Client: How does a nanobody grip a surface where acidic and basic side chains lie right beside greasy ones? That is the problem at this largely helical site on 4-carboxymuconolactone decarboxylase from Bacillota.

The target sequence is: MANGRYEQGLKVLKELNGSEDFPPLEAIRSFYPAFADFIVSNGFADVYTRPGLDVKQRELVTLSSLITQGAADQLDFHIHAALNVGLSPTEIVELVLHCSAYVGFPKAIAALGVVMRIFKERGVQI

The starting nanobody is: EVQLVESGGGLVQTGDSLRLSCAASGSDIGDLWTAWFRQAPGKQRELVARVNPKGEIKYADFAKVRFTISRDTAKQTVYLQMSSLRPEDTAVYYCAVWKGWSRYWGQGTQVTVSS

Folding the sequences together gives this model.
């Protein structure tokens, strides 16, 4: 049996984050618990556990949306998550390149900057 | 952009102590969650210890007795004091910070504990 929406969301977060410990969520929970509950239950559990798209496909959709928004902090988290769930470095760079045709080079280059930093930190080679 | 440089690793014997240092630049670590992680060959990185901006500390179970995290905000440095080292502590040790939802890592420092 499922352990509830919240516990399902924590499992998704652990898969995306690569560990159980996620200080940014702790900071939000300390400030306003209901907001943290909503992030976990809605953002991770309700959406990411649906059939129809697997987690790698969902990360591609999420990354595309974040690149369009220019949400660099969320992009940082989800580039790590993409690697953790098995997207290749090439697939991630190709996603950014693809997005340039739809969002323009300023946002694509900003996103590429985040990708380059994370790849350096993780020792990823293309 | 936050940059982190670890130092203080090396080859030591079982029972020895080491102090690791992590020099930070580009942001004030007093405002950030800071942590030490380690990664043994063929394993995933695992938390060793972390400290939040309020100074509250969390240790992994294996580290609670033998390791101490601290920081010196004047020097912008995070420390990991390791004592009673064992061969299973052999790993690359990484300093990490979170700024918002972004995480930043150093390049790591190798600790090797021989029998």
């Amino acid at each position: 049996m499922a352990n509830g929406r919240y516990e399902q969301g924590l499992k998704v977060l652990k898969e995306l984050n690569g560990s159980e410990d996620f200080p940014p969520l702790e900071a939000i929970r300390s400030f306003y618990p209901a907001f943290a509950d909503f992030i976990v239950s809605n953002g991770f559990a309700d959406v990411y556990t649906r059939p129809g798209l697997d987690v790698k496909q969902r990360e591609l959709v999420t990354l595309s949306s974040l690149i369009t928004q220019g949400a660099a902090d969320q992009l940082d988290f989800h580039i790590h998550a993409a690697l953790n769930v098995g997207l290749s470095p090439t697939e991630i760079v190709e996603l950014v390149l693809h997005c340039s045709a739809y969002v323009g080079f300023p946002k694509a280059i900003a996103a590429l900057g985040v990708v380059m930093r994370i790849f350096k930190e993780r020792g990823v080679q293309i | 952009e936050v940059q982190l440089v670890e130092s203080g690793g090396g080859l030591v014997q079982t029972g020895d102590s080491l102090r690791l240092s992590c020099a930070a630049s580009g942001s004030d670590i007093g405002d950030l969650w800071t942590a030490w992680f380690r990664q043994a060959p063929g394993k995933q990185r695992e938390l060793v210890a972390r400290v939040n901006p309020k100074g509250e500390i969390k240790y992994a179970d294996f580290a609670k007795v033998r390791f101490t995290i601290s920081r010196d905000t004047a020097k912008q440095t995070v420390y990991l004091q390791m004592s009673s080292l064992r061969p299973e502590d052999t790993a690359v040790y990484y300093c990490a910070v979170w700024k918002g939802w972004s995480r930043y890592w150093g390049q790591g420092t190798q600790v090797t504990v021989s029998s």

Consultant: Nonpolar surfaces need a close fit, while charged groups need partners or access to water. Every structure and binding effect I describe is inferred by computation, not observed. Numbering runs sequentially along each chain, with no antibody scheme. Each candidate is compared with the reference, the best design so far.

Client: What does W101H do in the binder's CDR3?

Consultant: It comes out far behind in the prediction. The tryptophan lies against the target's F22, P24, I28, D73, Q74 and F77, a largely hydrophobic patch. With histidine, the model cannot place the binder with confidence, so there are no new contacts to describe. A smaller, more polar ring probably cannot cover that patch.

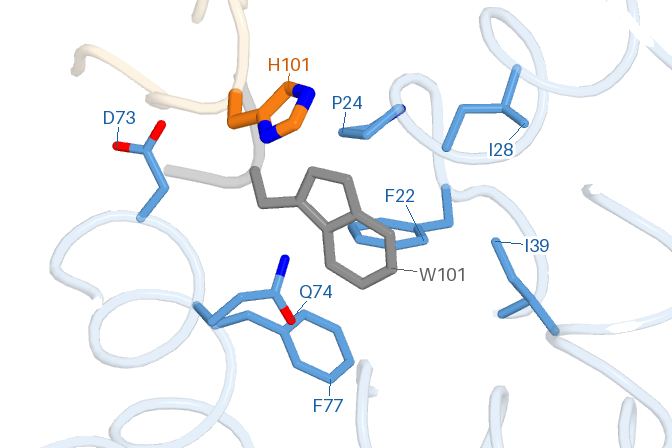
W101H is shown near the target's F22, P24, I28 and F77, with the old side chain gray, the new one orange and target residues blue. Dashes in these pictures mark polar contacts in a single prediction; the text goes by what most predictions agree on, which may be fewer bonds.

Client: And R103K, in the same loop?

Consultant: The prediction is about level, so the reference stands. Arginine hydrogen-bonds to the target's N17, rests against H80 and makes a backbone hydrogen bond to D76. Lysine only grazes D76, R117 and E121, while the binder's W101 picks up the target's F44. Arginine's particular contacts seem dispensable.

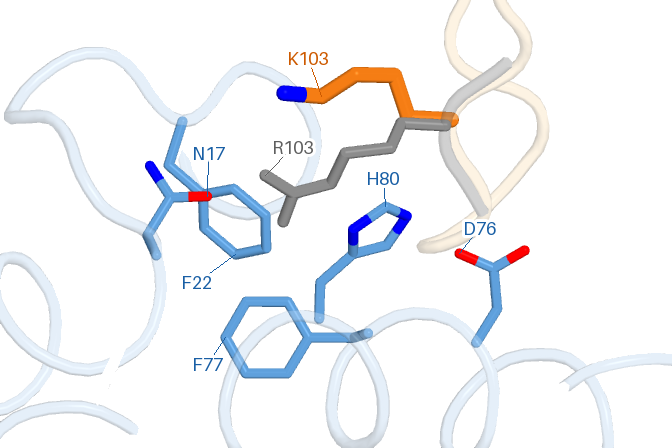
R103K is shown with the target's N17, D76 and H80.

Client: What about R103I?

Consultant: This candidate comes out ahead in the prediction and becomes the reference. Isoleucine gives up the bond to the target's N17, keeps the H80 contact and the backbone bond to D76, and adds a backbone bond to R117. A branched, less flexible side chain may help hold the main chain where it can make those bonds.

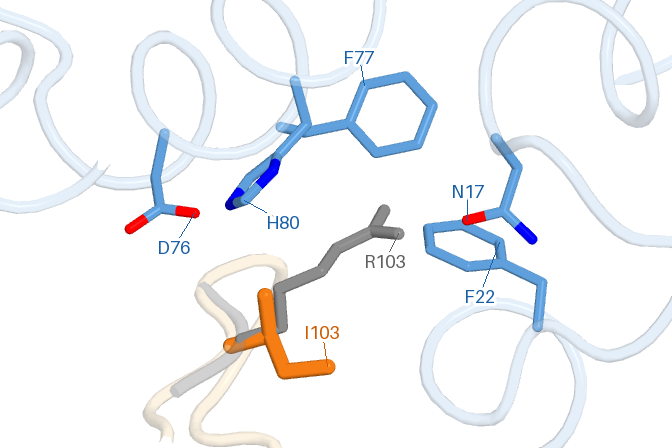
R103I is shown with the target's N17, D76 and H80.

Client: With I103 in place, how does Y104I fare?

Consultant: It falls behind in the prediction. This CDR3 tyrosine lies against the target's R117, whereas isoleucine finds no lasting partner. The binder's W33 gains the target's A27, but W101 loses D73 and I103 loses its backbone bonds to D76 and R117. The tyrosine may therefore support the loop around it.

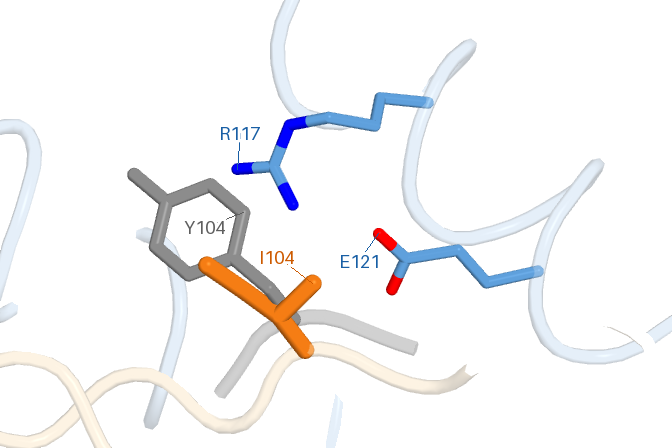
Y104I is shown with the target's R117 and E121.

Client: And Y104D?

Consultant: The prediction puts it far behind. Aspartate might seem a partner for the target's R117, but it forms no persistent contact, and the binder settles in a different position. Binder W33 trades the target's P23 for A27 and S30, F37 meets P23, and R50 loses its salt bridge to D21. A short acid apparently cannot replace a broad ring here.

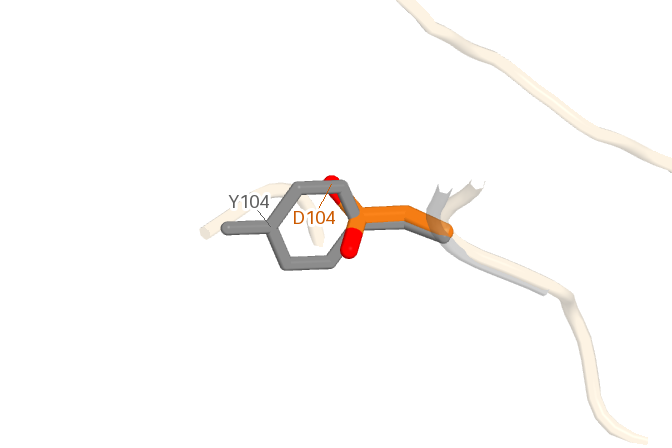
Y104D is shown with the old binder laid onto the new pose, and no target residue near enough to draw.

Client: What happens with S102A, also in CDR3?

Consultant: It comes out ahead in the prediction, making R103I/S102A the reference. Serine hydrogen-bonds to the target's D73 and touches D76; alanine simply nestles against both. Burying a hydroxyl costs it its bonds to water, and the bond to D73 may not repay that cost.

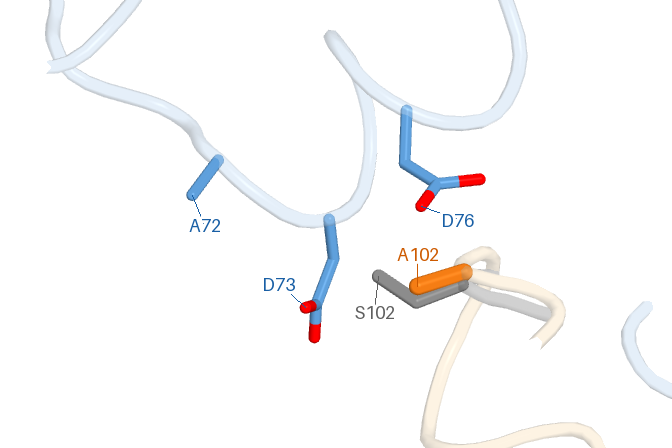
S102A is shown with the target's A72, D73 and D76.

Client: How about A102K?

Consultant: That lands far behind in the prediction. Lysine keeps contact with the target's D76 but loses D73, and brings its positive charge near R117. Next door, binder I103 loses H80 and its backbone bonds to D76 and R117. Bulk and repulsion probably combine to unseat the loop.

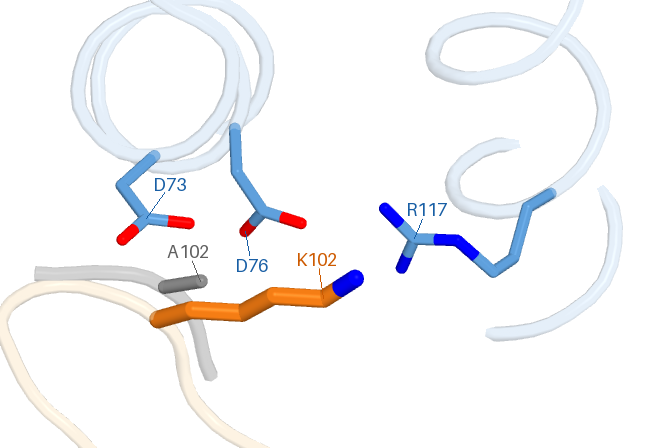
A102K is shown with the target's D73, D76 and R117.

Client: And A102R?

Consultant: Arginine also comes out behind the reference in the prediction, by less than lysine. It forms a salt bridge with the target's D76, which may soften the loss, but it presses against the positively charged R117, and binder I103 loses the same contacts. Alanine stays.

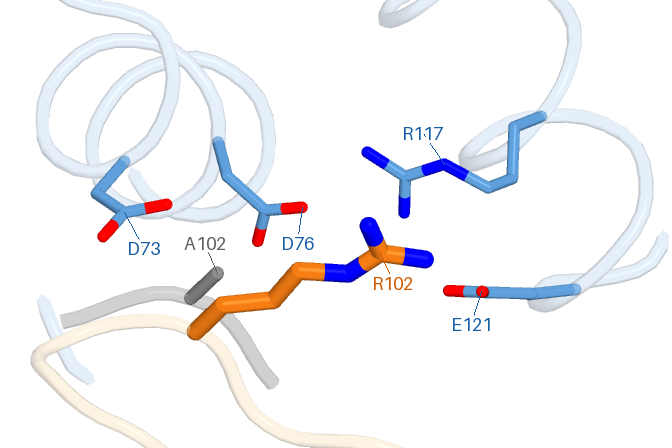
A102R is shown with the target's D73, D76, R117 and E121.

Client: What does K54T do in CDR2?

Consultant: It is essentially a tie in the prediction, and K54 is retained. Lysine only brushes the target's S30, and threonine has no regular contact. This position appears to sit at the rim and contribute little.

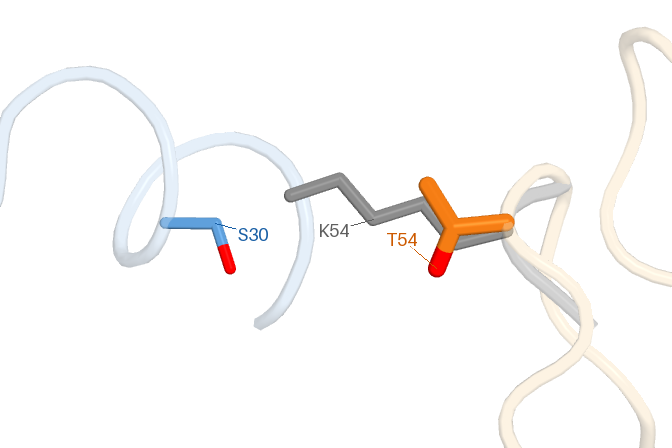
K54T is shown with the target's S30.

Client: Back in CDR3, what about Y104L?

Consultant: Leucine ends up behind in the prediction. It only skims the target's R117, where tyrosine offers a flat face to the arginine. Backbone hydrogen bonds from binder I103 to R117 and from the framework residue W105 to the target's E121 disappear. As with isoleucine, being hydrophobic does not seem sufficient.

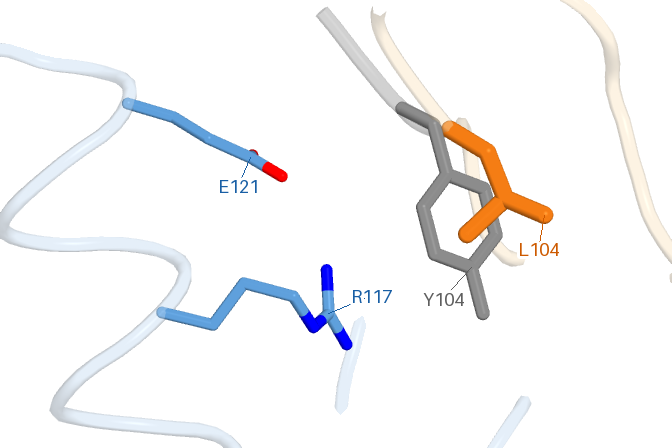
Y104L is shown with the target's R117 and E121.

Client: How does W33Y fare in CDR1?

Consultant: It comes out ahead in the prediction and joins R103I/S102A in the reference. Tryptophan rests on the target's P23 and E26. Tyrosine keeps both, reaches A27 and hydrogen-bonds to E26, while binder R50 gains contact with P23. A ring with a hydroxyl plausibly suits this spot, where a proline sits beside an acid.

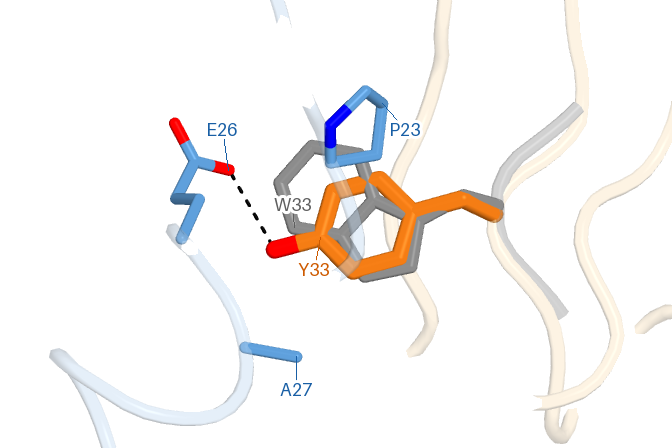
W33Y is shown with the target's P23, E26 and A27.

Client: And Y33M?

Consultant: The prediction places it behind, so tyrosine stays. Methionine retains only the target's P23, giving up A27 and E26, hydrogen bond included. A flexible, nonpolar chain can cover the proline but has little to offer the glutamate.

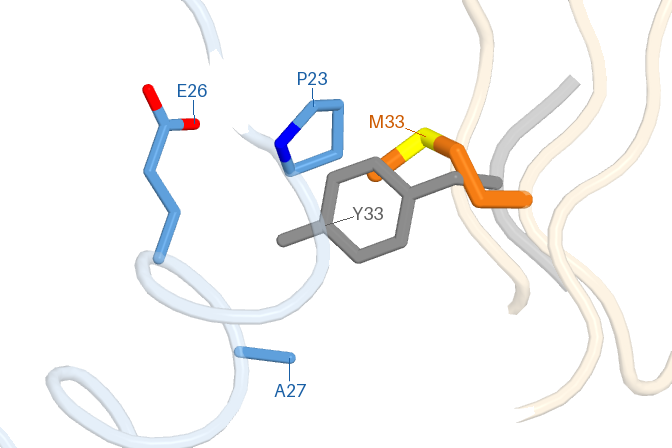
Y33M is shown with the target's P23, E26 and A27.

Client: What about W98F in CDR3?

Consultant: This comes out far behind in the prediction. Both rings touch the target's P23 and P24, so their own contacts do not explain the gap. Elsewhere, binder R50 loses P23, W101 trades I39 for D73, I103 loses H80, and L47 gains D21. The larger ring may help position its neighbours.

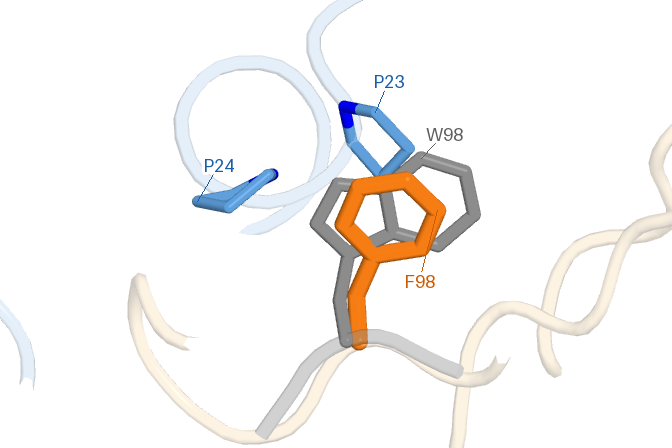
W98F is shown with the target's P23 and P24.

Client: What does Y104W give?

Consultant: A candidate far behind in the prediction. Tryptophan still lies against the target's R117, and binder L47 gains D21, but the backbone bonds from I103 to R117 and from W105 to E121 are lost. Leucine loses those too at a smaller cost, so they only partly explain the drop. Ring shape probably matters.

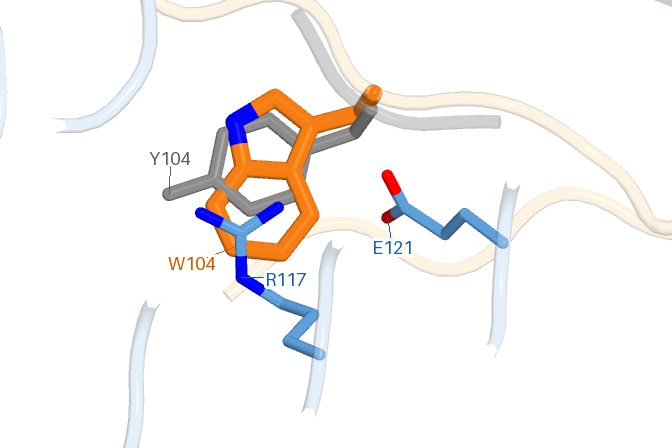
Y104W is shown with the target's R117 and E121.

Client: And Y104K?

Consultant: Lysine, too, falls far behind in the prediction. It makes a salt bridge with the target's E121 but sits near the positive R117, and the binder docks differently. Its Y33 leaves the target's P23 and E26, while framework residues F37, Q44 and L47 meet P23, S19 and D21, respectively. The new ion pair does not appear to compensate for losing tyrosine.

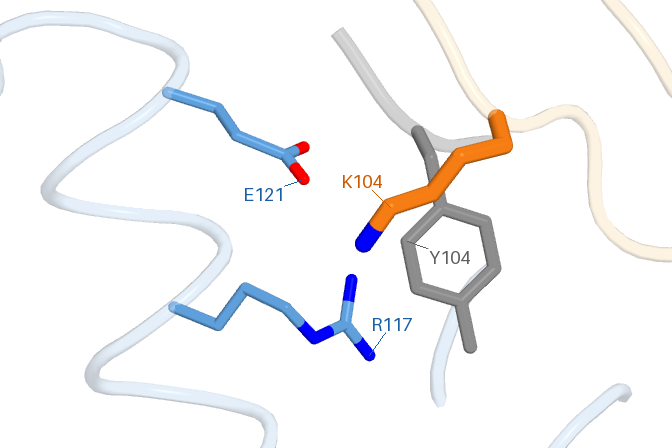
Y104K is shown with the target's R117 and E121.

Client: How does K58H do in CDR2?

Consultant: It comes out behind in the prediction. Lysine forms a salt bridge with the target's D21, whereas histidine, shorter and mostly uncharged, holds no consistent contact. Binder Y33 also loses its hydrogen bond to E26, and R50 its contact with P23. The salt bridge may steady this side of the interface.

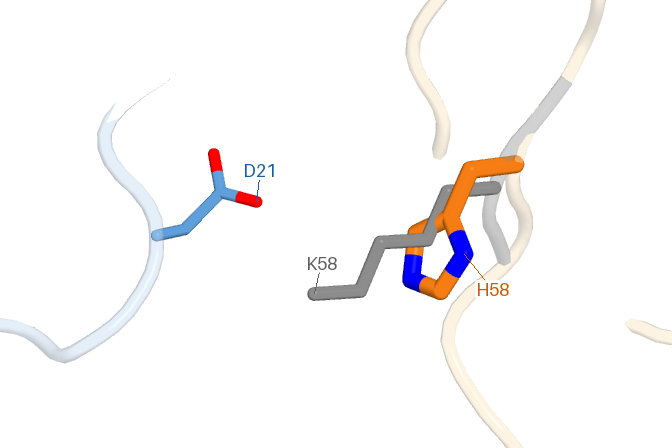
K58H is shown with the target's D21.

Client: Which design is best overall?

Consultant: W33Y/S102A/R103I, which comes out far ahead of the start in the prediction, with a confidently modelled interface.

Its sequence is: EVQLVESGGGLVQTGDSLRLSCAASGSDIGDLYTAWFRQAPGKQRELVARVNPKGEIKYADFAKVRFTISRDTAKQTVYLQMSSLRPEDTAVYYCAVWKGWAIYWGQGTQVTVSS

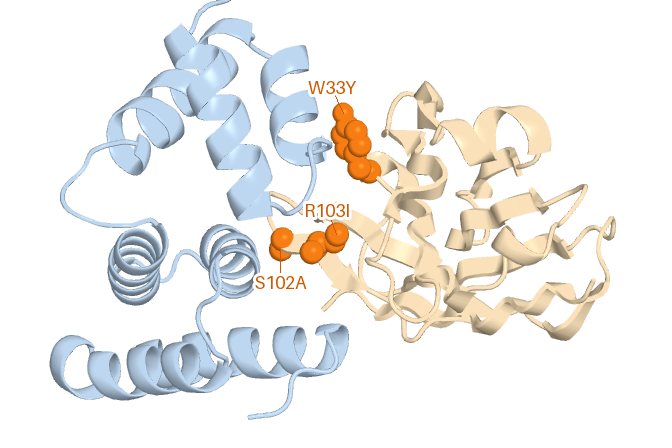
The whole final complex is shown with the target pale blue, the binder pale orange and the side chains that differ from the start as orange spheres.

Client: So what does this target want from a binder?

Consultant: The predictions favor an aromatic core: binder W101 against the target's F22, P24, I28, I39, F44, Q74 and F77, and W98 against P23 and P24. On one side, they favor tyrosine at binder position 33, covering the target's P23 and bonding to E26, and a positive K58 facing D21. Binder R50 also pairs with D21 and E26, though no candidate varies it.

On the other side, they favor a small alanine at binder position 102 and isoleucine at 103, whose backbone bonds to the target's D76 and R117. Tyrosine at 104, against R117, leads every replacement tried, and the neighbouring W105 holds the target's E121.

They argue against smaller rings at 98 or 101, long basic side chains at 102, and either charge at 104. Near the target's R117, a new salt bridge is predicted to be a poor trade for a well-seated loop.